The target is an FMN-dependent NADH-azoreductase from Amycolatopsis sp., possibly a single domain of it, and the starting design is an 80-residue minibinder.

Target sequence: MMHLLHIDSSIQGNRSVTRKLTARAADVWRTAHPRGTFTYRDLGTNPVPHLDAITGPARLLPAEQHDSAQAASWALSEELVNEIKAADTVLLGLPLYNFGPPSSVKAWVDHLIASGLSV

Starting design: MFKEVLKEIVEEDGKKIEIRVSVADIKLKGKKLRIIVIFVGEKGEDPTVDVVMDGNNLVIKFSSKNKTVEVSIPAEIMSN

Predicted structure:
């Protein structure tokens, strides 16, 4: 069974060219995979919290040593990794106006890196 | 590695918008994963992407007019 992870990152909401293009690409994917499933994550409207001095080091500790903030941050990292593991295709929209990739994309990547170090 | 498969310039609301699509196939936890990235910027931003392996990380370097940003995707969590 094919699974699409569809990720938007624009802060511009419904007027975003990037969102329109990823939506059209997702429609093409769904037409090609009519029995496929999909997950949608919008980093622009629901950004992933950045790792900080408390949550960043959690990757270096066993889970039983996490405080509540570290445990919540680690659970989010696991959720994000599981979304990728379930996918056969990841579709990522990157608006690059004036500043390069949005900071929310960097936060998302940092959580994936944190999980990778625990493996 | 990412390979650019599309580069187009379209006009919207009097602005020239550059669309680039790049695709990478990587191995994730014993299965293949395809990553499709759609870059959208104004004409003249001239975004570039450079992809390298740095140890166990797939490093994607994004550049535009005034700024370079690195995004690292850890290949090791993908290859388990």
């Amino acid at each position: 069974m094919m699974h699409l992870l569809h990720i938007d990152s624009s802060i511009q909401g419904n007027r975003s060219v990037t969102r329109k293009l990823t939506a059209r690409a997702a429609d093409v994917w769904r037409t090609a995979h009519p029995r496929g499933t999909f997950t949608y994550r919008d980093l622009g409207t629901n950004p992933v919290p950045h790792l900080d001095a408390i949550t960043g080091p959690a990757r270096l500790l066993p889970a039983e040593q996490h405080d509540s903030a570290q445990a919540a941050s680690w659970a989010l990292s696991e959720e994000l990794v599981n979304e990728i593991k379930a996918a056969d295709t990841v579709l990522l929209g990157l608006p690059l106006y004036n500043f390069g990739p949005p900071s929310s994309v960097k936060a998302w990547v940092d959580h994936l890196i944190a999980s990778g170090l625990s493996v | 590695m990412f390979k650019e498969v599309l580069k187009e310039i379209v006009e919207e609301d009097g602005k020239k918008i550059e669309i680039r699509v790049s695709v990478a196939d990587i191995k994730l936890k014993g299965k293949k994963l395809r990553i499709i990235v759609i870059f959208v910027g104004e004409k003249g931003e001239d975004p570039t992407v450079d992809v390298v392996m740095d140890g166990n990380n797939l490093v994607i370097k994004f550049s535009s007019k005034n700024k370079t940003v690195e995004v690292s995707i850890p290949a090791e969590i993908m290859s388990n």

All structures and outcomes here are predicted by models and have not been checked by experiment.

The binder's third strand pairs with a target strand, with binder Arg34, Ile36, Ile38 and Val40 making backbone hydrogen bonds along target Asp88 to Leu96. Ile38 and Val40 also reach a target helix, at Val17, Thr18, Leu21 and Thr22. Each variant is compared with the parent sequence, the best design up to that point.

## Positions 27, 36 and 38

Swapping Lys27 to Asp, Ile36 to Pro and Ile38 to Val sharply reduces predicted binding. No reliable placement emerges. Lys27, in the second strand, has no lasting target contact in the parent, whereas both isoleucines belong to the strand pairing. Proline lacks the backbone NH that pairing needs, making it a likely cause, though the swaps are not separated.

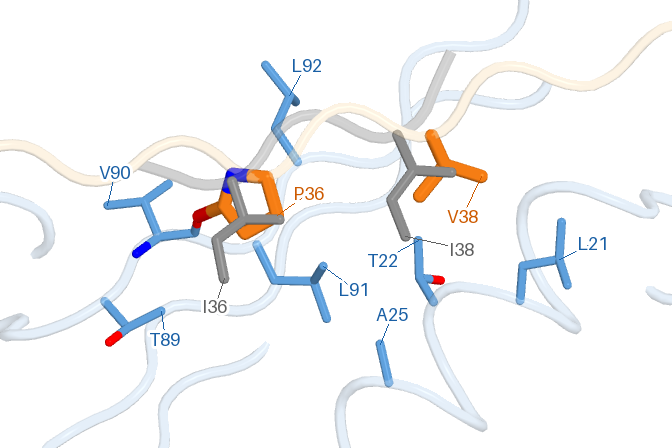
Ile36 to Pro and Ile38 to Val near target Leu21, Thr22 and Thr89 to Leu92, with old side chains gray, new ones orange and target residues blue. Dashes in these pictures mark polar contacts in a single prediction; the discussion ignores those that don't recur across predictions.

## Position 36

With Ile36 to Leu alone, the variant ranks far worse. The parent's isoleucine lies against target Thr89 and Leu91, while the variant cannot be placed with confidence. Leucine is equally large but branches farther from the backbone, so shape probably matters here.

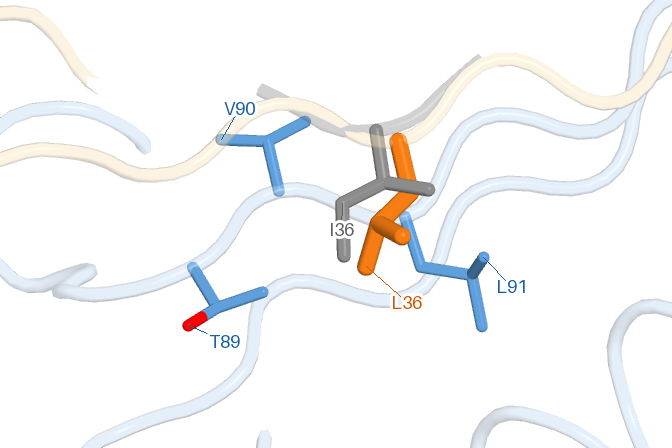
Ile36 to Leu beside target Thr89, Val90 and Leu91.

## Position 64

Ser64 to Tyr, in the fifth strand, is strongly disfavored by the calculation. The serine has no persistent target contact and the variant's placement is uncertain, so contacts offer no explanation. A bulky ring may simply not fit.

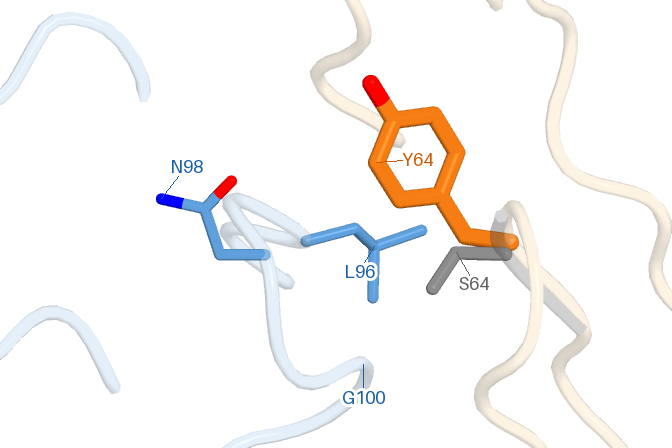
Ser64 to Tyr, overlaid on the parent's pose, near target Leu96, Asn98 and Gly100.

## Positions 36, 45 and 62

Ile36 to Val, Glu45 to Gln and Phe62 to Met leave predicted binding essentially unchanged. Valine, branched like isoleucine, keeps the backbone bonds and target Leu91 but loses Thr89. Loop residue 45 still only grazes the target, and Met62 adds target Pro101 to the existing Leu94 contact. The parent stays.

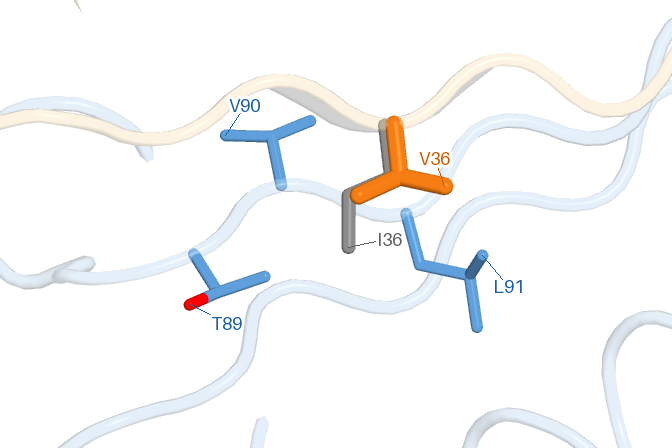
Ile36 to Val beside target Thr89, Val90 and Leu91.

## Position 36 again

Predicted affinity falls with Ile36 to Gly. The backbone bonds to target Val90 and Leu92 survive, but the side-chain packing disappears, and binder Glu42 loses target Tyr97. Since leucine fares worse still, an ill-fitting side chain may cost more here than an absent one.

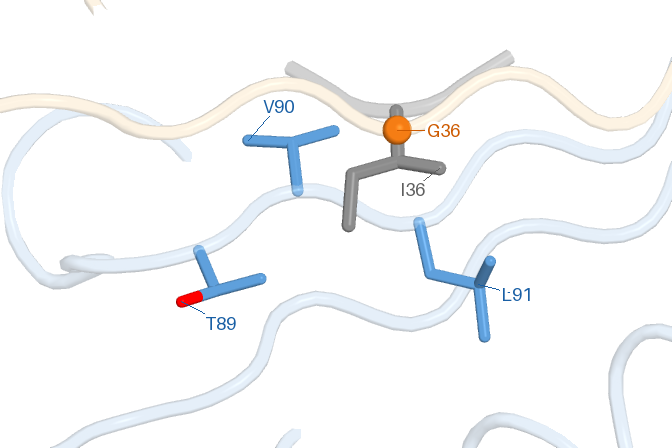
Ile36 to Gly beside target Thr89, Val90 and Leu91.

## Position 33

Leu33 to Trp, early in the third strand, ranks about level with the parent. Leucine rests against target Ala87 and Asp88, whereas tryptophan hydrogen-bonds to the backbone of target Ile84 and Ala87. The exchange appears even and is not kept.

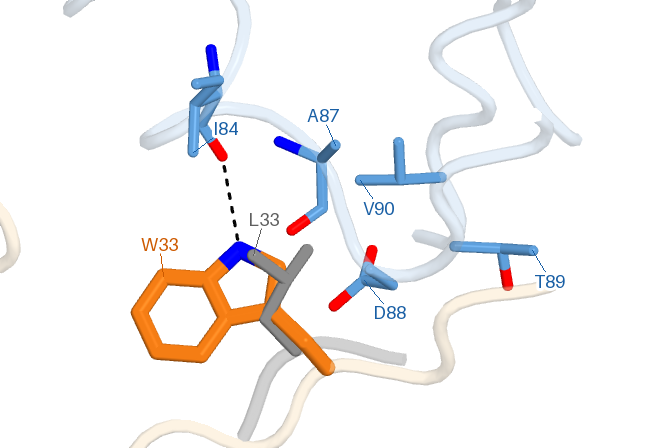
Leu33 to Trp near target Ile84, Ala87 and Asp88.

## Positions 39, 41 and 47

The variant with Phe39 to Glu, Gly41 to Arg and Pro47 to Tyr is expected to be a stronger binder, and becomes the parent sequence. In the third strand, Glu39 retains phenylalanine's contacts with target Leu94 and Leu96, and Arg41 lies against Leu96 where glycine only brushed Tyr97. Loop residue 47 gives up its Leu96 contact.

The binder also repositions. Its Lys31 gains a salt bridge to target Asp88, Leu33 reaches Thr89 and Val51 meets Arg24, while its Val40 and Glu42 leave target Tyr97 and Phe62 leaves Leu94. No single swap can be credited.

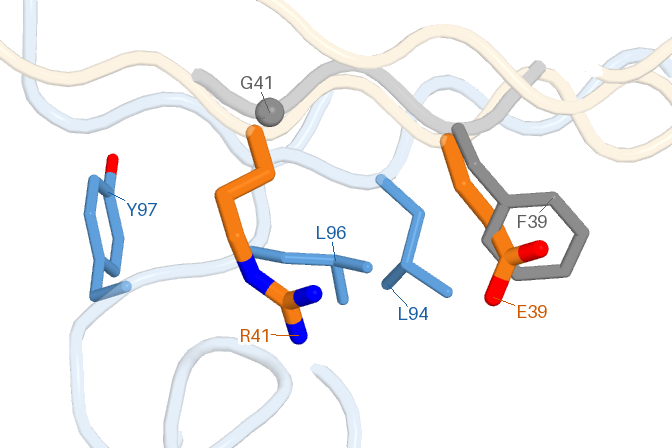
Phe39 to Glu and Gly41 to Arg near target Leu94, Leu96 and Tyr97.

## Position 33 again

Predicted binding is improved by Leu33 to His, which is carried forward. In place of leucine's packing against target Ala87, Asp88 and Thr89, histidine hydrogen-bonds to the backbone of Ile84 and Ala87 and leans on Lys85. A compact polar ring plausibly suits this helix end. Tryptophan makes similar bonds in the earlier parent without a gain, so the bonds alone may not explain it.

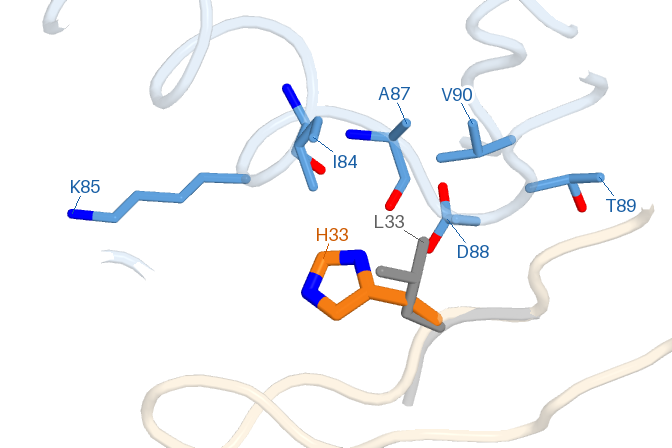
Leu33 to His near target Ile84, Lys85 and Ala87.

## Positions 34, 39 and 41

Combining Arg34 to Met, Glu39 to Met and Arg41 to Met makes predicted affinity fall steeply. These third-strand positions keep their packing and pairing, and Met34 adds target Thr89, but Arg41's hydrogen bond to the target Tyr97 backbone is gone. The binder moves, its Ile17 and Glu42 leaving target Val17 and its Lys31 losing a bond to Ala86. Removing so much charge from the strand may unsettle it.

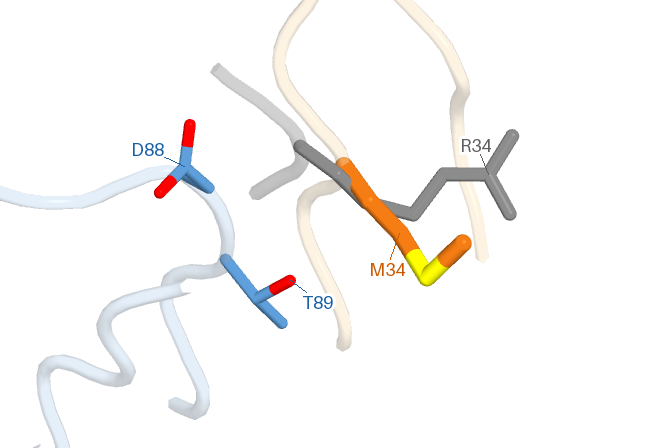
Arg34 to Met beside target Asp88 and Thr89.

## Position 42

Glu42 to Arg, at the end of the third strand, ranks much worse. Either side chain touches target Val17, but binder Ile17 and Ile19 now lose target Val17 and Leu21, and Arg41 loses its bond to Tyr97. Repulsion from nearby target Arg15 is one possible reason.

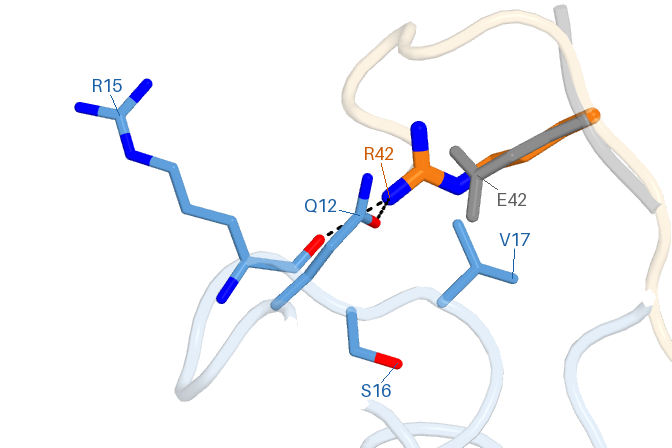
Glu42 to Arg near target Gln12, Arg15, Ser16 and Val17.

## Positions 28, 33 and 78

Together, Leu28 to Met, His33 to Gln and Met78 to Gln greatly reduce predicted binding. Met28, in the second strand, adds target Val81 to its Leu117 contact. Gln33 touches target Ile84 but lacks histidine's hydrogen bonds. In the binder's helix, Gln78 abandons the nonpolar patch of target Ala25, Val28, Trp29 and Leu91 that methionine covers in the parent.

The binder settles differently, gaining bonds from Glu42 to target Ser16 and Thr18 but losing packing at Val17 and Leu21. Either glutamine could be responsible.

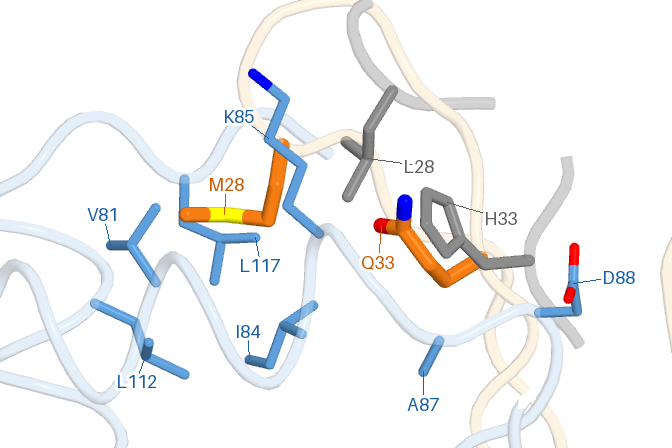
His33 to Gln and Leu28 to Met near target Val81, Ile84, Ala87 and Leu117.

## Position 38

Ile38 to Met makes no real difference to predicted affinity and is not kept. The longer side chain retains target Leu21 and Leu91 and extends to Thr22 and Ala25, with pairing intact. Binder Ile17 and Ile19 lose their hold on the same helix, perhaps cancelling any benefit.

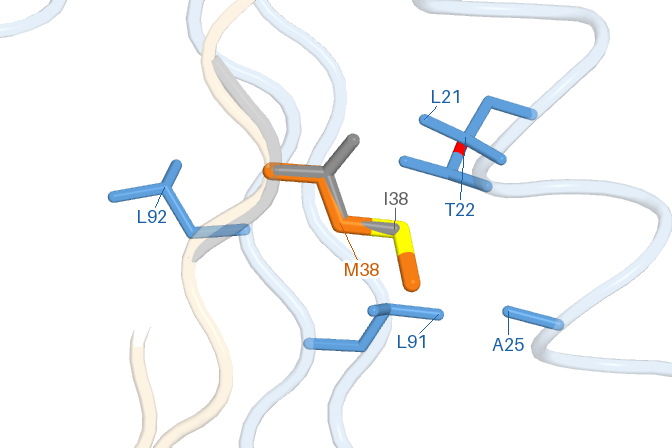
Ile38 to Met among target Leu21, Thr22, Ala25 and Leu91.

## Positions 34, 41 and 78

Arg34 to Ala, Arg41 to Ala and Met78 to Ser give a variant expected to be a much weaker binder. It has no dependable placement. Shortening these side chains removes what covers target Leu96 and the patch around Val28, but their separate effects are unknown.

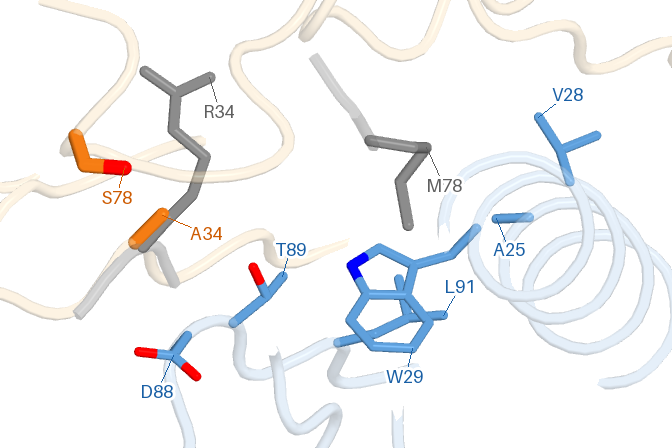
Arg34 to Ala and Met78 to Ser near target Ala25, Val28, Trp29, Asp88 and Leu91.

## Position 78

Met78 to Phe is favored by the calculation and joins the parent sequence. The ring sits against target Ala25 and Val28, giving up Trp29 and Leu91. Binder Ile36 regains target Thr89, while Arg41 and Val51 lose hydrogen bonds to Tyr97 and Arg24. The contacts do not clearly account for the gain, though a rigid nonpolar ring may seat better on this helix.

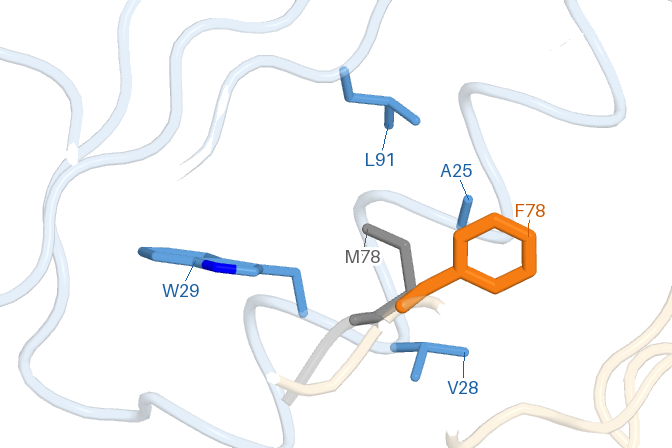
Met78 to Phe near target Ala25, Val28, Trp29 and Leu91.

## Position 49

Val49 to Leu, in the fourth strand, ranks worse. Both residues touch target Val17 and bond through their backbone to Lys20, and binder Val51 even recovers its bond to Arg24. The contacts leave the drop unexplained; valine's greater preference for strands may contribute.

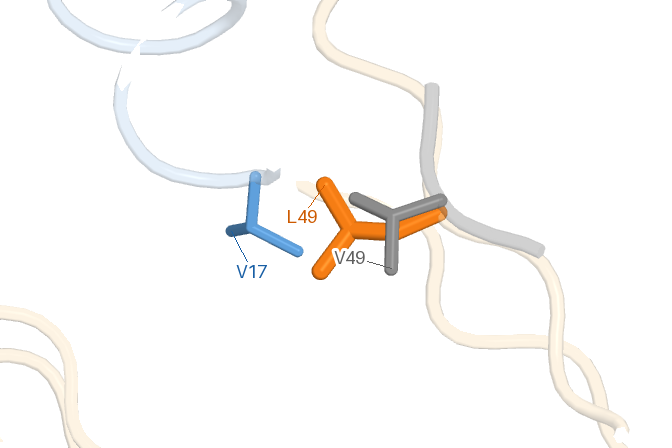
Val49 to Leu beside target Val17.

## Position 37

Predicted binding is about unchanged by Val37 to Ile, so valine stays. Both third-strand side chains lie against target Leu92 and Leu94, and the extra methyl group seems to add little.

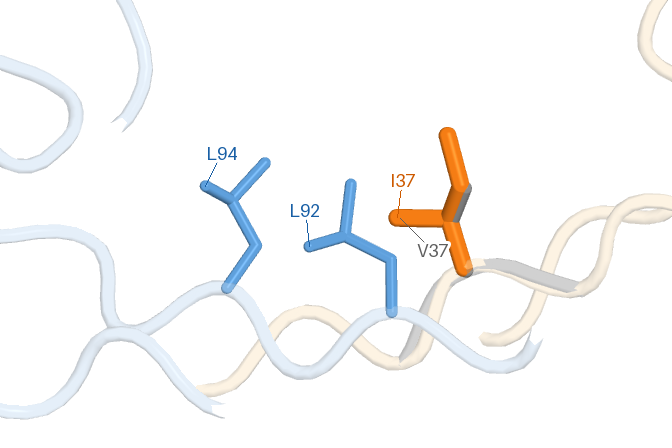
Val37 to Ile beside target Leu92 and Leu94.

## Positions 28, 51 and 79

With Leu28 to Trp, Val51 to Trp and Ser79 to Asn, predicted affinity falls. Trp28 trades target Leu117 for Val81, Ile84 and Lys85, while Trp51, in the fourth strand, keeps Lys20, Leu21 and Arg24. Helix residue 79 goes from a glancing touch to packing against target Ala32. However, binder His33 loses its bond to target Ile84, Ile36 loses Thr89 and Ala75 loses Val28, suggesting that the added bulk displaces useful contacts.

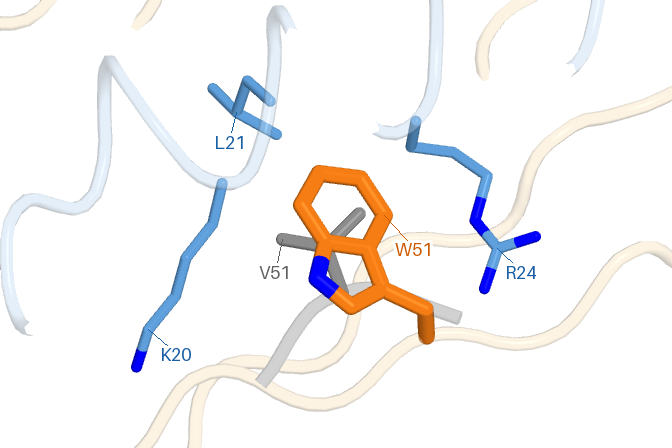
Val51 to Trp beside target Lys20, Leu21 and Arg24.

## Positions 17, 38 and 41

Ile17 to Leu, Ile38 to Leu and Arg41 to Glu rank roughly with the parent and are not kept. Leu17, in the second strand, loosens its contact with target Val17, Leu38 preserves isoleucine's contacts, and Glu41 still lies against target Leu96. Binder Phe78 gains target Leu91 as Val37 loses Leu92. In this combination, position 41 does not seem to need a positive charge.

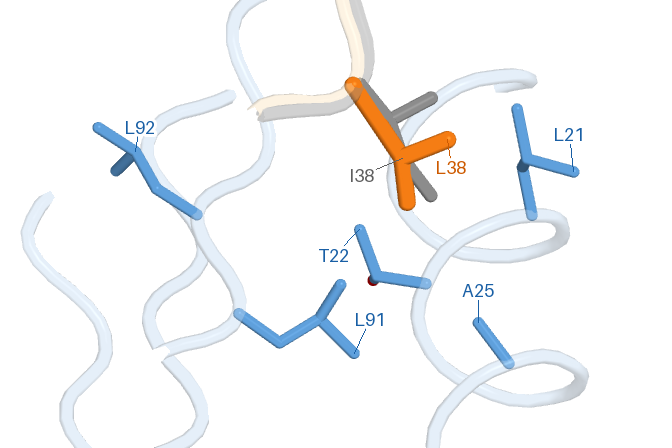
Ile38 to Leu among target Leu21, Thr22 and Leu91.

## Position 41

Arg41 to Gly is disfavored by the calculation. Glycine scarcely reaches target Leu96, and binder Ile19, Ile36 and Glu42 lose packing, despite new hydrogen bonds to target Thr18 and Arg24. A side chain covering Leu96 appears useful, although the methionine combination suggests that coverage is no guarantee.

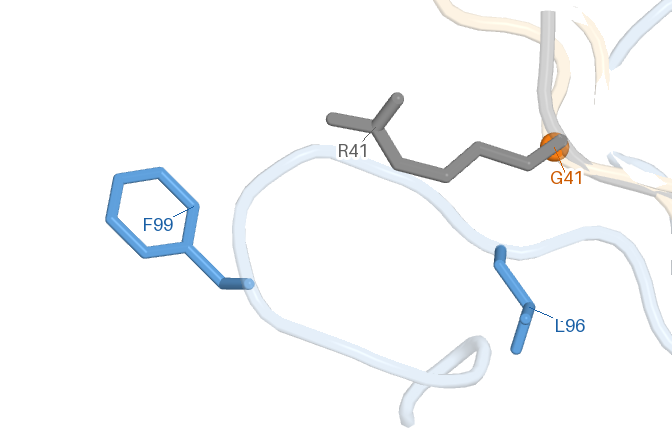
Arg41 to Gly near target Leu96 and Phe99.

## The final design

The best design carries Leu33 to His, Phe39 to Glu, Gly41 to Arg, Pro47 to Tyr and Met78 to Phe. It ranks far better than the start, with a confidently predicted interface.

Final sequence: MFKEVLKEIVEEDGKKIEIRVSVADIKLKGKKHRIIVIEVREKGEDYTVDVVMDGNNLVIKFSSKNKTVEVSIPAEIFSN

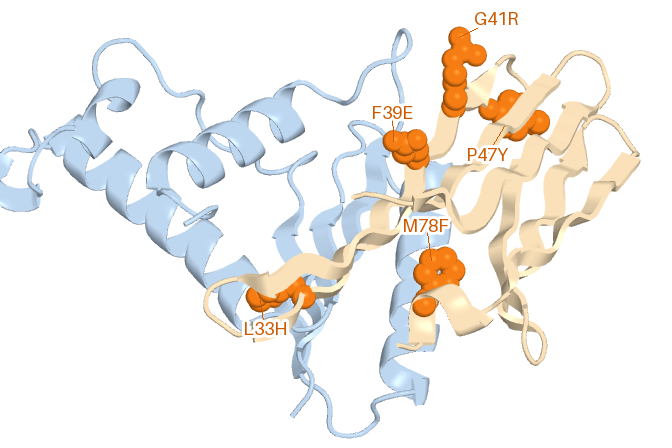
The whole final complex, with the target pale blue, the binder pale orange and side chains that differ from the start as orange spheres.

The predictions favor a binder whose residues 34 to 40 pair with target Asp88 to Leu96. Along that strand they prefer isoleucine, or possibly valine, at 36, accept valine or isoleucine at 37, and allow several medium-sized nonpolar side chains at 38. At one end, histidine at 33 bonds to the backbone of target Ile84 and Ala87, while binder Lys31 pairs with target Asp88. At the other, they favor a side chain at 41 long enough to cover target Leu96, and glutamate over arginine at 42.

Against the target helix running from Val17 to Val28, the favored binder presents nonpolar side chains, including valine at 49 and 51 and phenylalanine at 78. The calculation argues against leucine or glycine at 36, leucine at 49, glycine at 41 and tyrosine at 64. With less certainty, because they appear only in combinations, it also disfavors proline in the paired strand, methionines replacing that strand's charges, polar residues at 78, and tryptophans at 28 and 51.